# Design review of a nanobody against a Mangrovibacterium four helix bundle protein

Target, a four helix bundle protein from Mangrovibacterium: MTTPDQINFRNEMKIRLRTFVLDLLKMTEQIPYSQESKTLKAQLIRSGSSVYANYRAACRARSRNEFFAKLSIVVEEADETEMWLDLLILSEISNNDQTKRLHNESLEILKIMATARKNSN

Starting nanobody, numbered sequentially along the chain: QVQLVESGGGLVQAGGSLRLSCAASGSISRIWNMGWYRQAPGKQRDFLAVIVNDDLALYADSVKGRFTISRDNAKNTAYLQMNSLKVEDTAVYYCAARVRGSTRRLYWGQGTQVTVSS

Co-folded model of the target and the binder:
């Protein structure tokens, strides 16, 4: 059963994740081309958009077990997204303030999703 | 649980070369990437290189062109080939691994000392 507070949280989280994906697209468009940056951009966008898509799928789950399983995918994709942002910064391919902000946001998203997954178990 | 053991450190003259090895054991099937960091006395631990899977290598700008990371998946071992070594490369070198699905973000080795003398 989904409460009004849970509905509000989920709606706000969907908006937050959509904004995150759009900001990833804007940030990666600014990265100069190289073989390494091409790969990092593609992987980051794939994993970041997957967080959003799978969170929406998790919100449509019909059982506690289904929600836990789908949210496990969200946690894995959020972990991967944080890793790609970390590597962009560490390799200095993109280490500006916007990239660091998005990296911090990815860490917050990961914490939120890991907590939600734990609480649904 | 992943265990990482570095080897290959030692004393080398400036301009020389050294190859570090990092052997992984334990629950190794989910290792996503392996990398190298270093820490000189009084300094923070610095990123040097990472290899993702076994085909994407990324480097800090400070070591690009001098250091090469590689990985032998059959041996679950990562290597750091260090060429044109300078006195400022003197540090403890740490291997690190990131494991898919782990609550621990990075696993660390105990470190190996590299000393570059003039």
């Amino acid at each position: 059963m989904t409460t009004p507070d849970q509905i509000n949280f989920r709606n706000e989280m969907k908006i937050r994740l959509r904004t995150f994906v759009l900001d990833l697209l804007k940030m990666t468009e600014q990265i100069p081309y190289s073989q390494e940056s091409k790969t990092l951009k593609a992987q980051l966008i794939r994993s970041g958009s997957s967080v959003y898509a799978n969170y929406r799928a998790a919100c449509r789950a019909r059982s506690r077990n289904e929600f836990f399983a789908k949210l496990s995918i969200v946690v894995e994709e959020a972990d991967e997204t944080e890793m790609w942002l970390d590597l962009l910064i560490l390799s200095e391919i993109s280490n500006n303030d916007q990239t660091k902000r998005l990296h911090n946001e990815s860490l917050e998203i990961l914490k939120i999703m890991a907590t939600a997954r734990k609480n649904s178990n | 649980q992943v265990q990482l053991v570095e080897s290959g450190g030692g004393l080398v003259q400036a301009g020389g070369s050294l190859r570090l090895s990092c052997a992984a054991s334990g629950s190794i099937s989910r290792i996503w990437n392996m990398g190298w960091y270093r820490q000189a006395p009084g300094k923070q631990r610095d990123f040097l290189a990472v290899i993702v899977n076994d085909d994407l290598a990324l480097y800090a700008d400070s070591v690009k062109g001098r250091f090469t990371i590689s990985r032998d998946n059959a041996k679950n071992t990562a290597y750091l080939q260090m060429n044109s070594l300078k006195v400022e490369d003197t540090a403890v070198y740490y291997c690190a691994a990131r494991v898919r699905g782990s609550t621990r973000r990075l696993y660390w080795g105990q470190g190996t000392q590299v000393t570059v003398s003039s």

All structures and binding outcomes below came from computed models of the complex, not from measurements.

## 1. L56S and R98E

The pair L56S and R98E was predicted to be severely damaging. In the starting nanobody, Leu56 in CDR2 lay against target Glu36, Thr39 and Trp84, while Arg98 in CDR3 formed salt bridges with target Asp79 and Glu82. The candidate could not be placed reliably. Charge repulsion and lost nonpolar surface were both plausible causes.

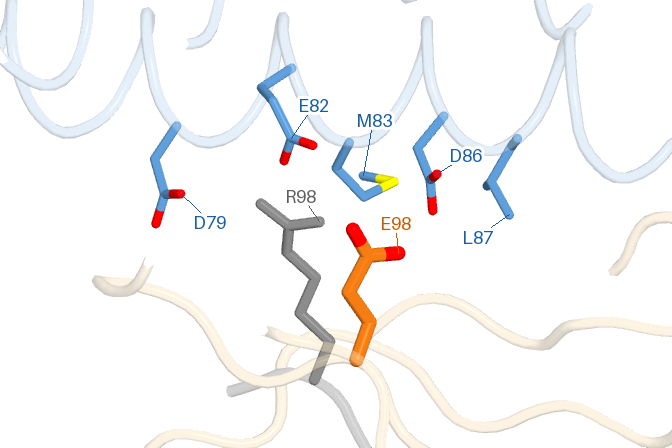
R98E is shown with target Asp79, Glu82 and Met83, the old side chain in gray, the new in orange and target residues in blue. The close-ups each come from a single predicted structure, whose polar contacts are dashed; the text follows the consensus of the predictions, so the two can differ.

## 2. A57S, L58I and R98I

Together, A57S, L58I and R98I were predicted to be highly damaging, leaving no dependable binding mode. Binder Ala57 had only grazed target Glu36, but its neighbor Leu58 had nestled against target Glu36, Leu40 and Leu87. Isoleucine branches closer to the backbone and may have fitted that patch poorly, while at position 98 it could form no salt bridges.

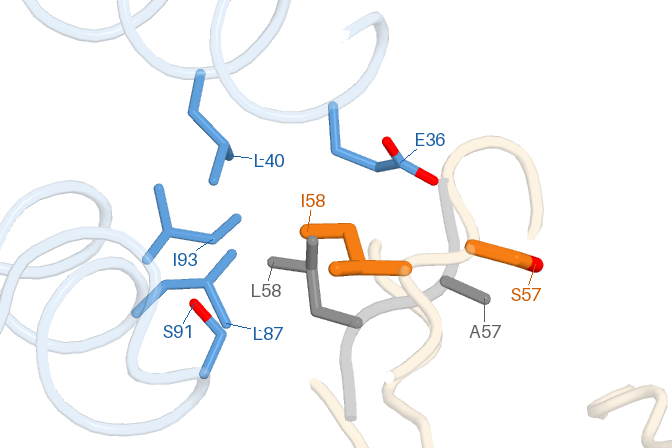
L58I and A57S appear beside target Glu36, Leu40 and Leu87.

## 3. Y59T and R98Y

For Y59T with R98Y, the predicted effect was very damaging. Binder Tyr98 kept arginine's contact with target Met83 and hydrogen-bonded to target Asp86, but the salt bridges were gone. Binder Thr59 gave up only a faint contact with target Ser91, so the missing positive charge seemed the likelier cause.

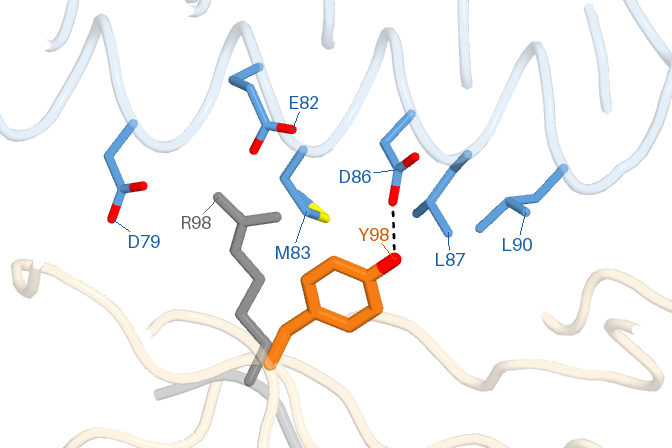
R98Y is drawn with target Asp79, Glu82, Met83 and Asp86.

## 4. W32F, R98K and R105K

The changes W32F, R98K and R105K were predicted to be tolerated, and the starting design remained the current lead. In CDR1, Phe32 met target Glu80 and Met83 as tryptophan had. Binder Lys98 still paired with target Asp79, although neither new lysine kept the salt bridge to target Glu82. Positive charge at position 98 appeared to matter more than arginine itself.

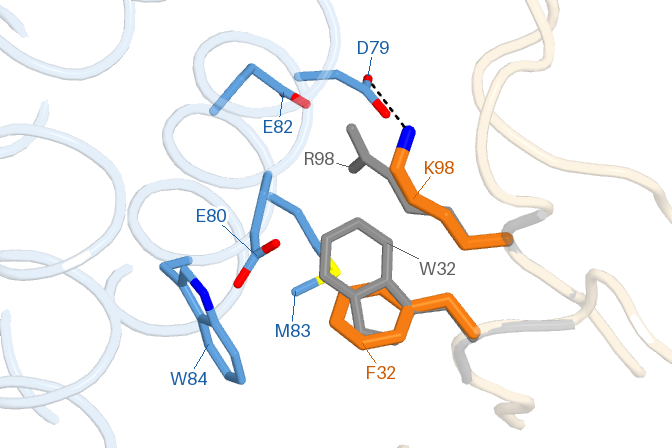
R98K and W32F are shown among target Asp79, Glu80, Glu82 and Met83.

## 5. V52T and G101L

Combining V52T with G101L was predicted to be advantageous, and this candidate became the current lead. Binder Thr52, similar in shape to valine, stayed against target Trp84. In CDR3, Gly101 had scarcely reached target Asp79, whereas Leu101 covered target Val75, Glu76 and Asp79 and hydrogen-bonded to that aspartate through its backbone.

Elsewhere, binder Leu56 reached target Leu40, binder Leu58 reached target Ser91, and binder Asp61 lost its contact with the like-charged target Glu92. The surface added by leucine was the most apparent explanation, though neither change was tried alone.

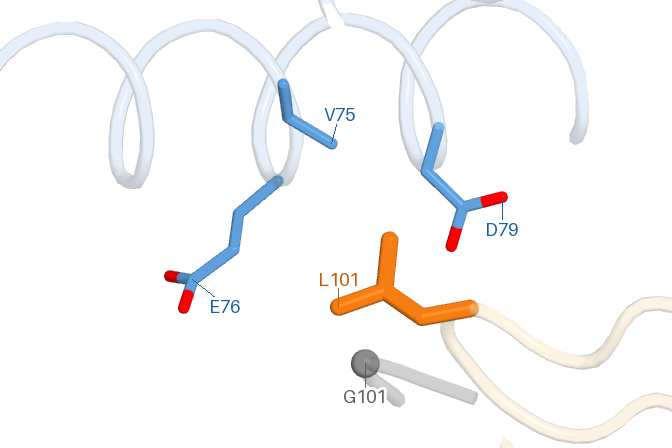
G101L is pictured with target Val75, Glu76 and Asp79.

## 6. W32F, T103G and R104G

A candidate carrying W32F, T103G and R104G was predicted to be neutral and was not carried forward. Binder Phe32 retained target Glu80 and Met83 and added Asp79. Binder position 103 had no lasting contact before or after, and Gly104 only brushed target Asp79 and Glu82, suggesting that the removed CDR3 side chains had contributed little.

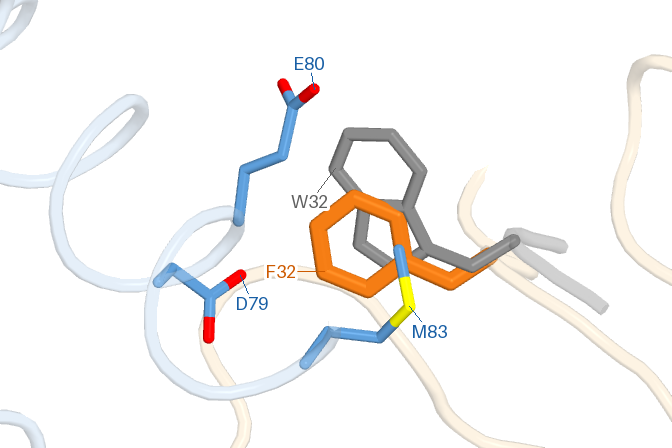
W32F appears with target Asp79, Glu80 and Met83.

## 7. W32Y, R98Y and R105H

The prediction for W32Y, R98Y and R105H was severely damaging, with no trustworthy placement on the target. In the current lead, Arg98 formed salt bridges with target Asp79, Glu82 and Asp86, and binder Arg105 also paired with that glutamate. Tyrosine and a mostly uncharged histidine probably left this acidic patch without a partner. Any effect of binder Tyr32 could not be separated out.

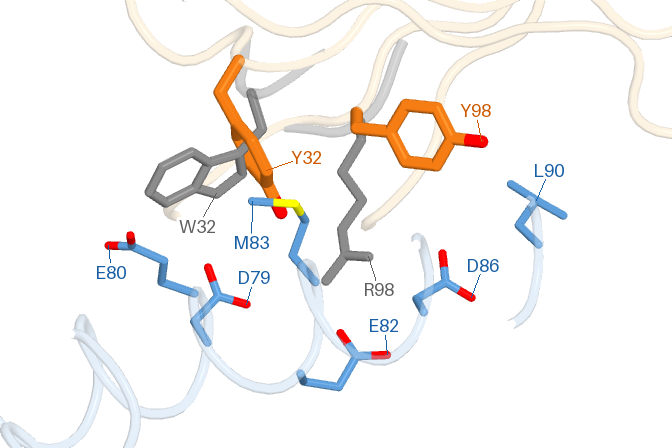
R98Y and W32Y are shown near target Asp79, Glu82, Met83 and Asp86, with the candidate laid onto the current lead's pose.

## 8. R100M and L101F

R100M and L101F were predicted to be strongly damaging. Binder position 100 skimmed target Asp79 with either side chain. Binder Phe101 kept the backbone hydrogen bond and the contact with target Glu76, but no longer packed against target Val75 or Asp79. That aspartate also lost its salt bridge to binder Arg98 while gaining a hydrogen bond from binder Trp32. A rigid ring may have suited the helix less well than leucine, and removing a positive charge may have added to the cost.

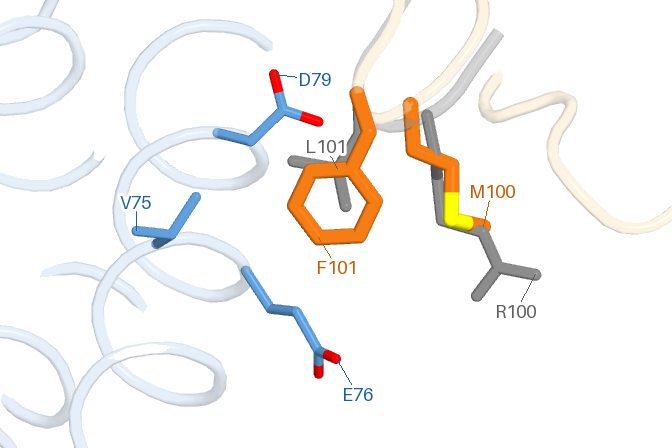
L101F and R100M are drawn beside target Val75, Glu76 and Asp79.

## 9. Y59Q, R98K and L101R

Making Y59Q, R98K and L101R was predicted to be damaging, and the nanobody adopted a different pose. Binder Arg101 traded leucine's packing around target Val75 and Glu76 for salt bridges with target Asp79 and Glu82. Binder Lys98 paired only with target Asp86 and left Met83, while binder Gln59 stayed marginal. The new arginine may have competed for the acids that position 98 had engaged.

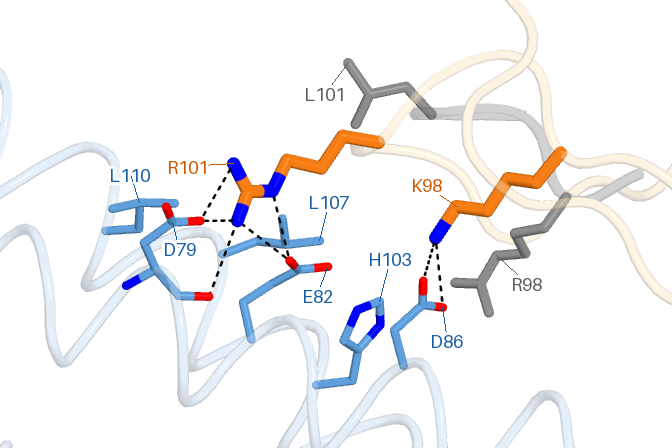
L101R and R98K are shown with target Asp79, Glu82 and Asp86, the old binder laid onto the new pose.

## 10. L58Y and Y59L

L58Y with Y59L was predicted to be highly damaging. Binder Leu58 had fitted among target Glu36, Leu40, Leu87 and Ser91, whereas binder Tyr59 had made little contact. No convincing complex emerged, perhaps because tyrosine was too bulky for the leucine's site.

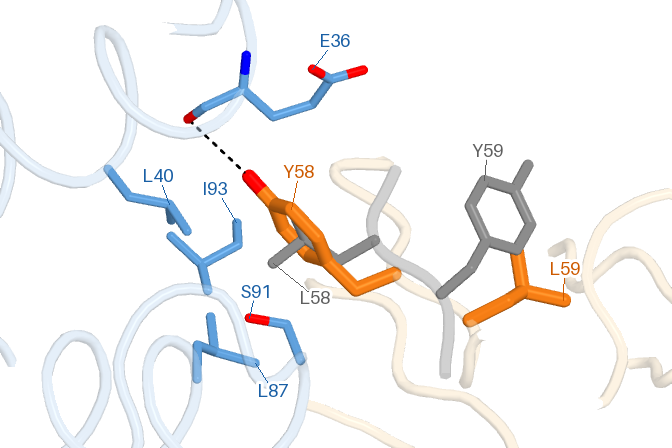
L58Y and Y59L appear near target Glu36, Leu40, Leu87 and Ser91.

## 11. W32F, D54G and R98K

The set W32F, D54G and R98K was predicted to be advantageous and joined V52T and G101L in the current lead. Binder Phe32 rested on target Met83 and Trp84, a more hydrophobic pairing than tryptophan's Glu80 and Met83. Binder Lys98 kept target Glu82, Asp86 and Met83 but released Asp79.

D54G removed a slight contact with target Gln43, along with a negative charge that may have been unwelcome near an acidic surface. The other two changes had brought no gain in candidate 4, but its background differed, so no single change could be credited.

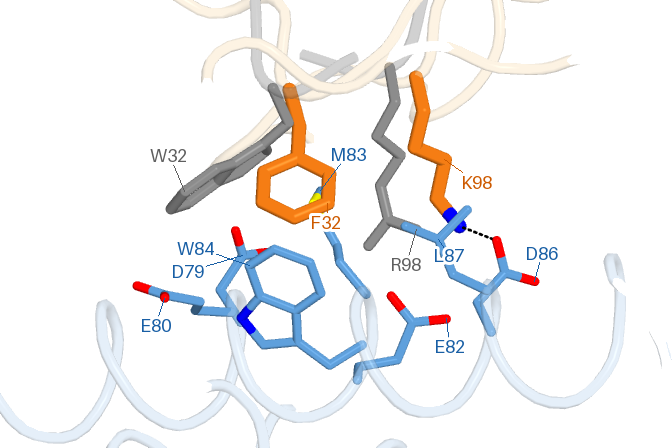
R98K and W32F are pictured with target Glu82, Met83, Trp84 and Asp86.

## 12. F32L, L56G and L101I

F32L, L56G and L101I were predicted to be severely damaging, and no reliable pose was found. The replaced side chains had covered separate target patches: Met83 and Trp84 from binder position 32, Glu36, Thr39 and Leu40 from 56, and Val75, Glu76 and Asp79 from 101. Shrinking or reshaping them all at once probably sacrificed too much packing.

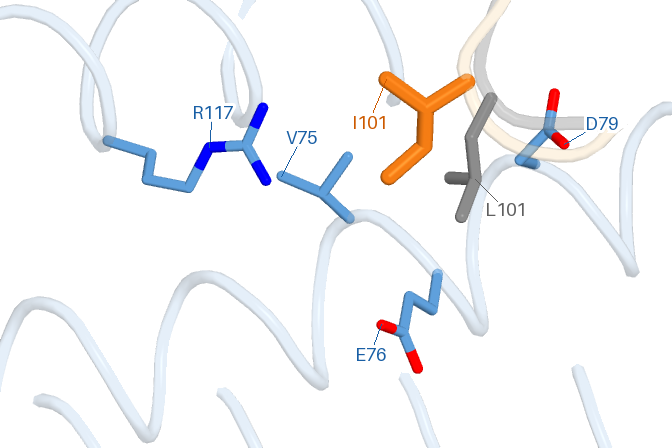
L101I is drawn with target Val75, Glu76 and Asp79.

## 13. F32L and R100Y

With F32L and R100Y, the predicted result was very damaging. Binder Leu32 held target Met83 but lost Trp84. Binder Arg100 had also leaned on that methionine in the current lead, whereas its replacement packed against and hydrogen-bonded to target Glu76. The new contact apparently did not make up for thinner central packing or the lost charge.

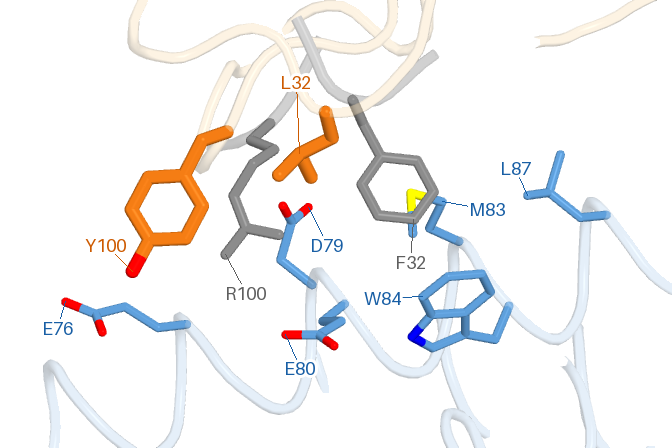
F32L and R100Y are shown beside target Glu76, Met83 and Trp84.

## 14. L56I and L101G

Pairing L56I with L101G was predicted to be damaging. Binder Ile56 kept target Thr39 but exchanged Glu36 and Leu40 for Trp84. Binder Gly101 preserved the backbone hydrogen bond to target Asp79 without any of leucine's packing, and binder Ser102 picked up target Leu110. This supported, without isolating, a role for the leucine side chain at 101.

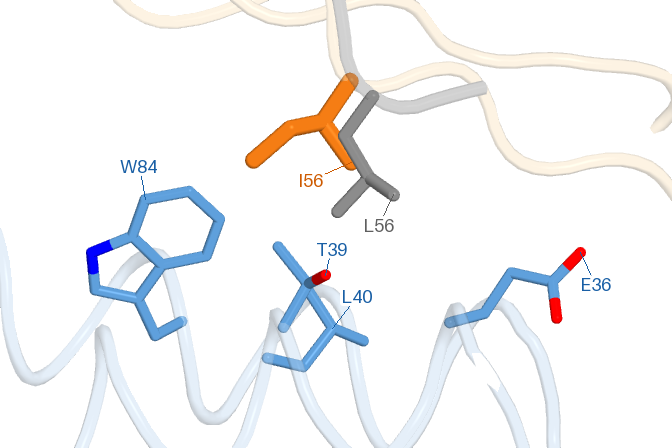
L56I appears with target Glu36, Thr39, Leu40 and Trp84.

## 15. F32K and N33W

F32K and N33W came out as damaging in the prediction. Binder Lys32 left target Trp84 and formed salt bridges with target Asp79 and Glu82. Binder Trp33 lay on target Met83 and Leu87, where asparagine had hardly reached, and binder Lys64 paired with target Glu36. However, binder Leu56 lost that glutamate and binder Lys98 lost target Met83. The added contacts may have been worth less than the packing they displaced.

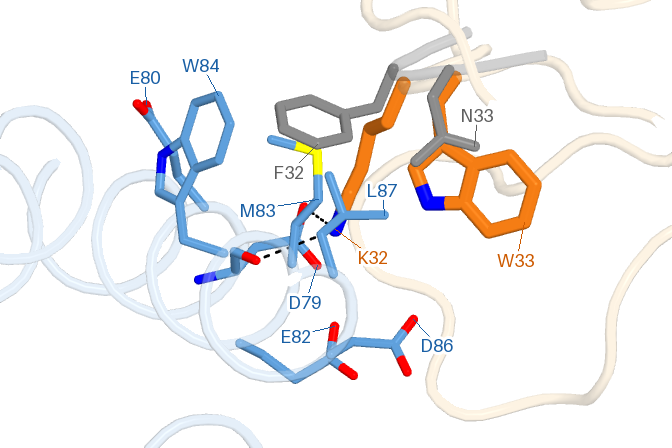
F32K and N33W are drawn among target Asp79, Glu82, Met83, Trp84 and Leu87.

## 16. A57Y and L58S

The changes A57Y and L58S were predicted to be strongly damaging, with no well-defined complex. A small, polar serine was unlikely to replace binder Leu58 against target Leu40 and Leu87. Tyrosine also added bulk where binder Ala57 had just skirted target Glu36.

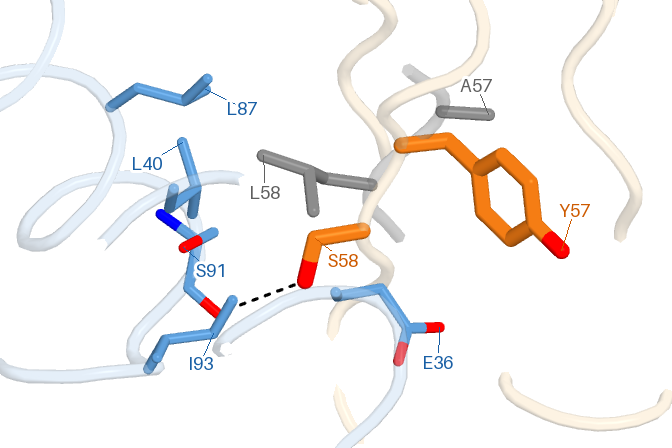
L58S and A57Y are pictured near target Glu36, Leu40 and Leu87.

## 17. L58Y and L101M

For L58Y with L101M, the prediction was severely damaging, and the binding mode was uncertain. Methionine might have disturbed the packing of binder Leu101 on target Val75, Glu76 and Asp79. Suspicion fell more on L58Y, which was shared with candidate 10 and put a large, hydroxyl-bearing ring at the position facing target Leu40 and Leu87.

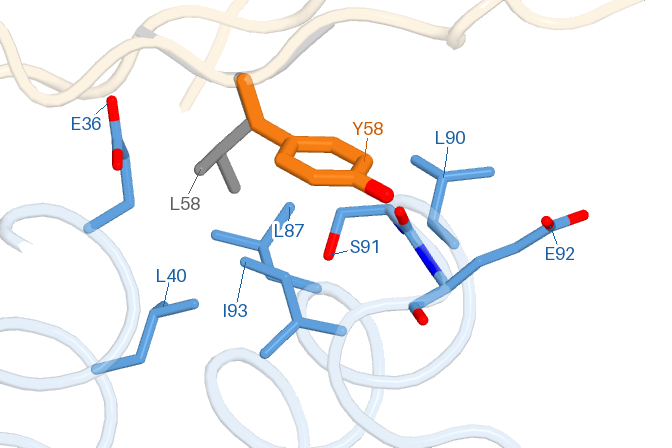
L58Y is shown with target Glu36, Leu40, Leu87 and Ser91, the candidate laid onto the current lead's pose.

## The best design and what the predictions favored

Candidate 11 was the best overall, carrying W32F, V52T, D54G, R98K and G101L. It was predicted to be far better than the starting nanobody, with a confidently modelled interface.

Final sequence: QVQLVESGGGLVQAGGSLRLSCAASGSISRIFNMGWYRQAPGKQRDFLAVITNGDLALYADSVKGRFTISRDNAKNTAYLQMNSLKVEDTAVYYCAAKVRLSTRRLYWGQGTQVTVSS

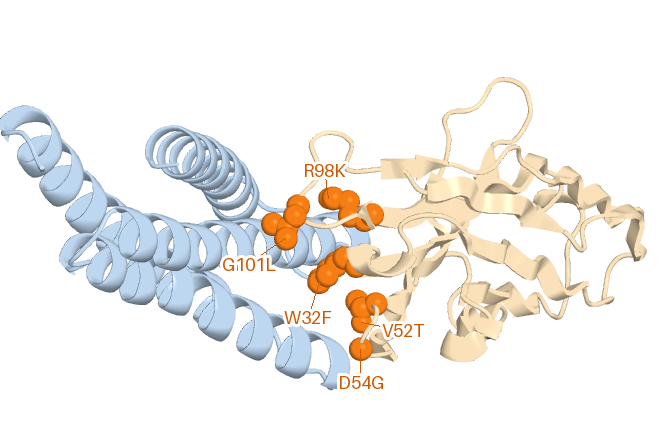
The whole final complex is shown with the target in pale blue, the binder in pale orange and side chains that differ from the start as orange spheres.

The predictions favored a positive charge at binder position 98, facing the target's acidic Asp79, Glu82 and Asp86. Arginine or lysine served, whereas every candidate with a neutral or acidic residue there fared far worse. Binder Arg105 added a salt bridge that seemed less essential, and both candidates that replaced binder Arg100 did poorly.

Around this charge, the models preferred closely fitted hydrophobic side chains: binder Leu58 against target Leu40 and Leu87, binder Leu56 against target Glu36, Thr39 and Leu40, and binder Leu101 against target Val75, Glu76 and Asp79. Phenylalanine or tryptophan suited binder position 32, over target Met83. Binder Phe47, Val50 and Thr52 completed the surface against target Leu90, Leu87 and Trp84, respectively.

Because changes always came in groups, these preferences remained inferences. On that footing, the predictions argued against removing the charge at 98, putting leucine or lysine at 32, or replacing the leucines at 56, 58 and 101, even with isoleucine.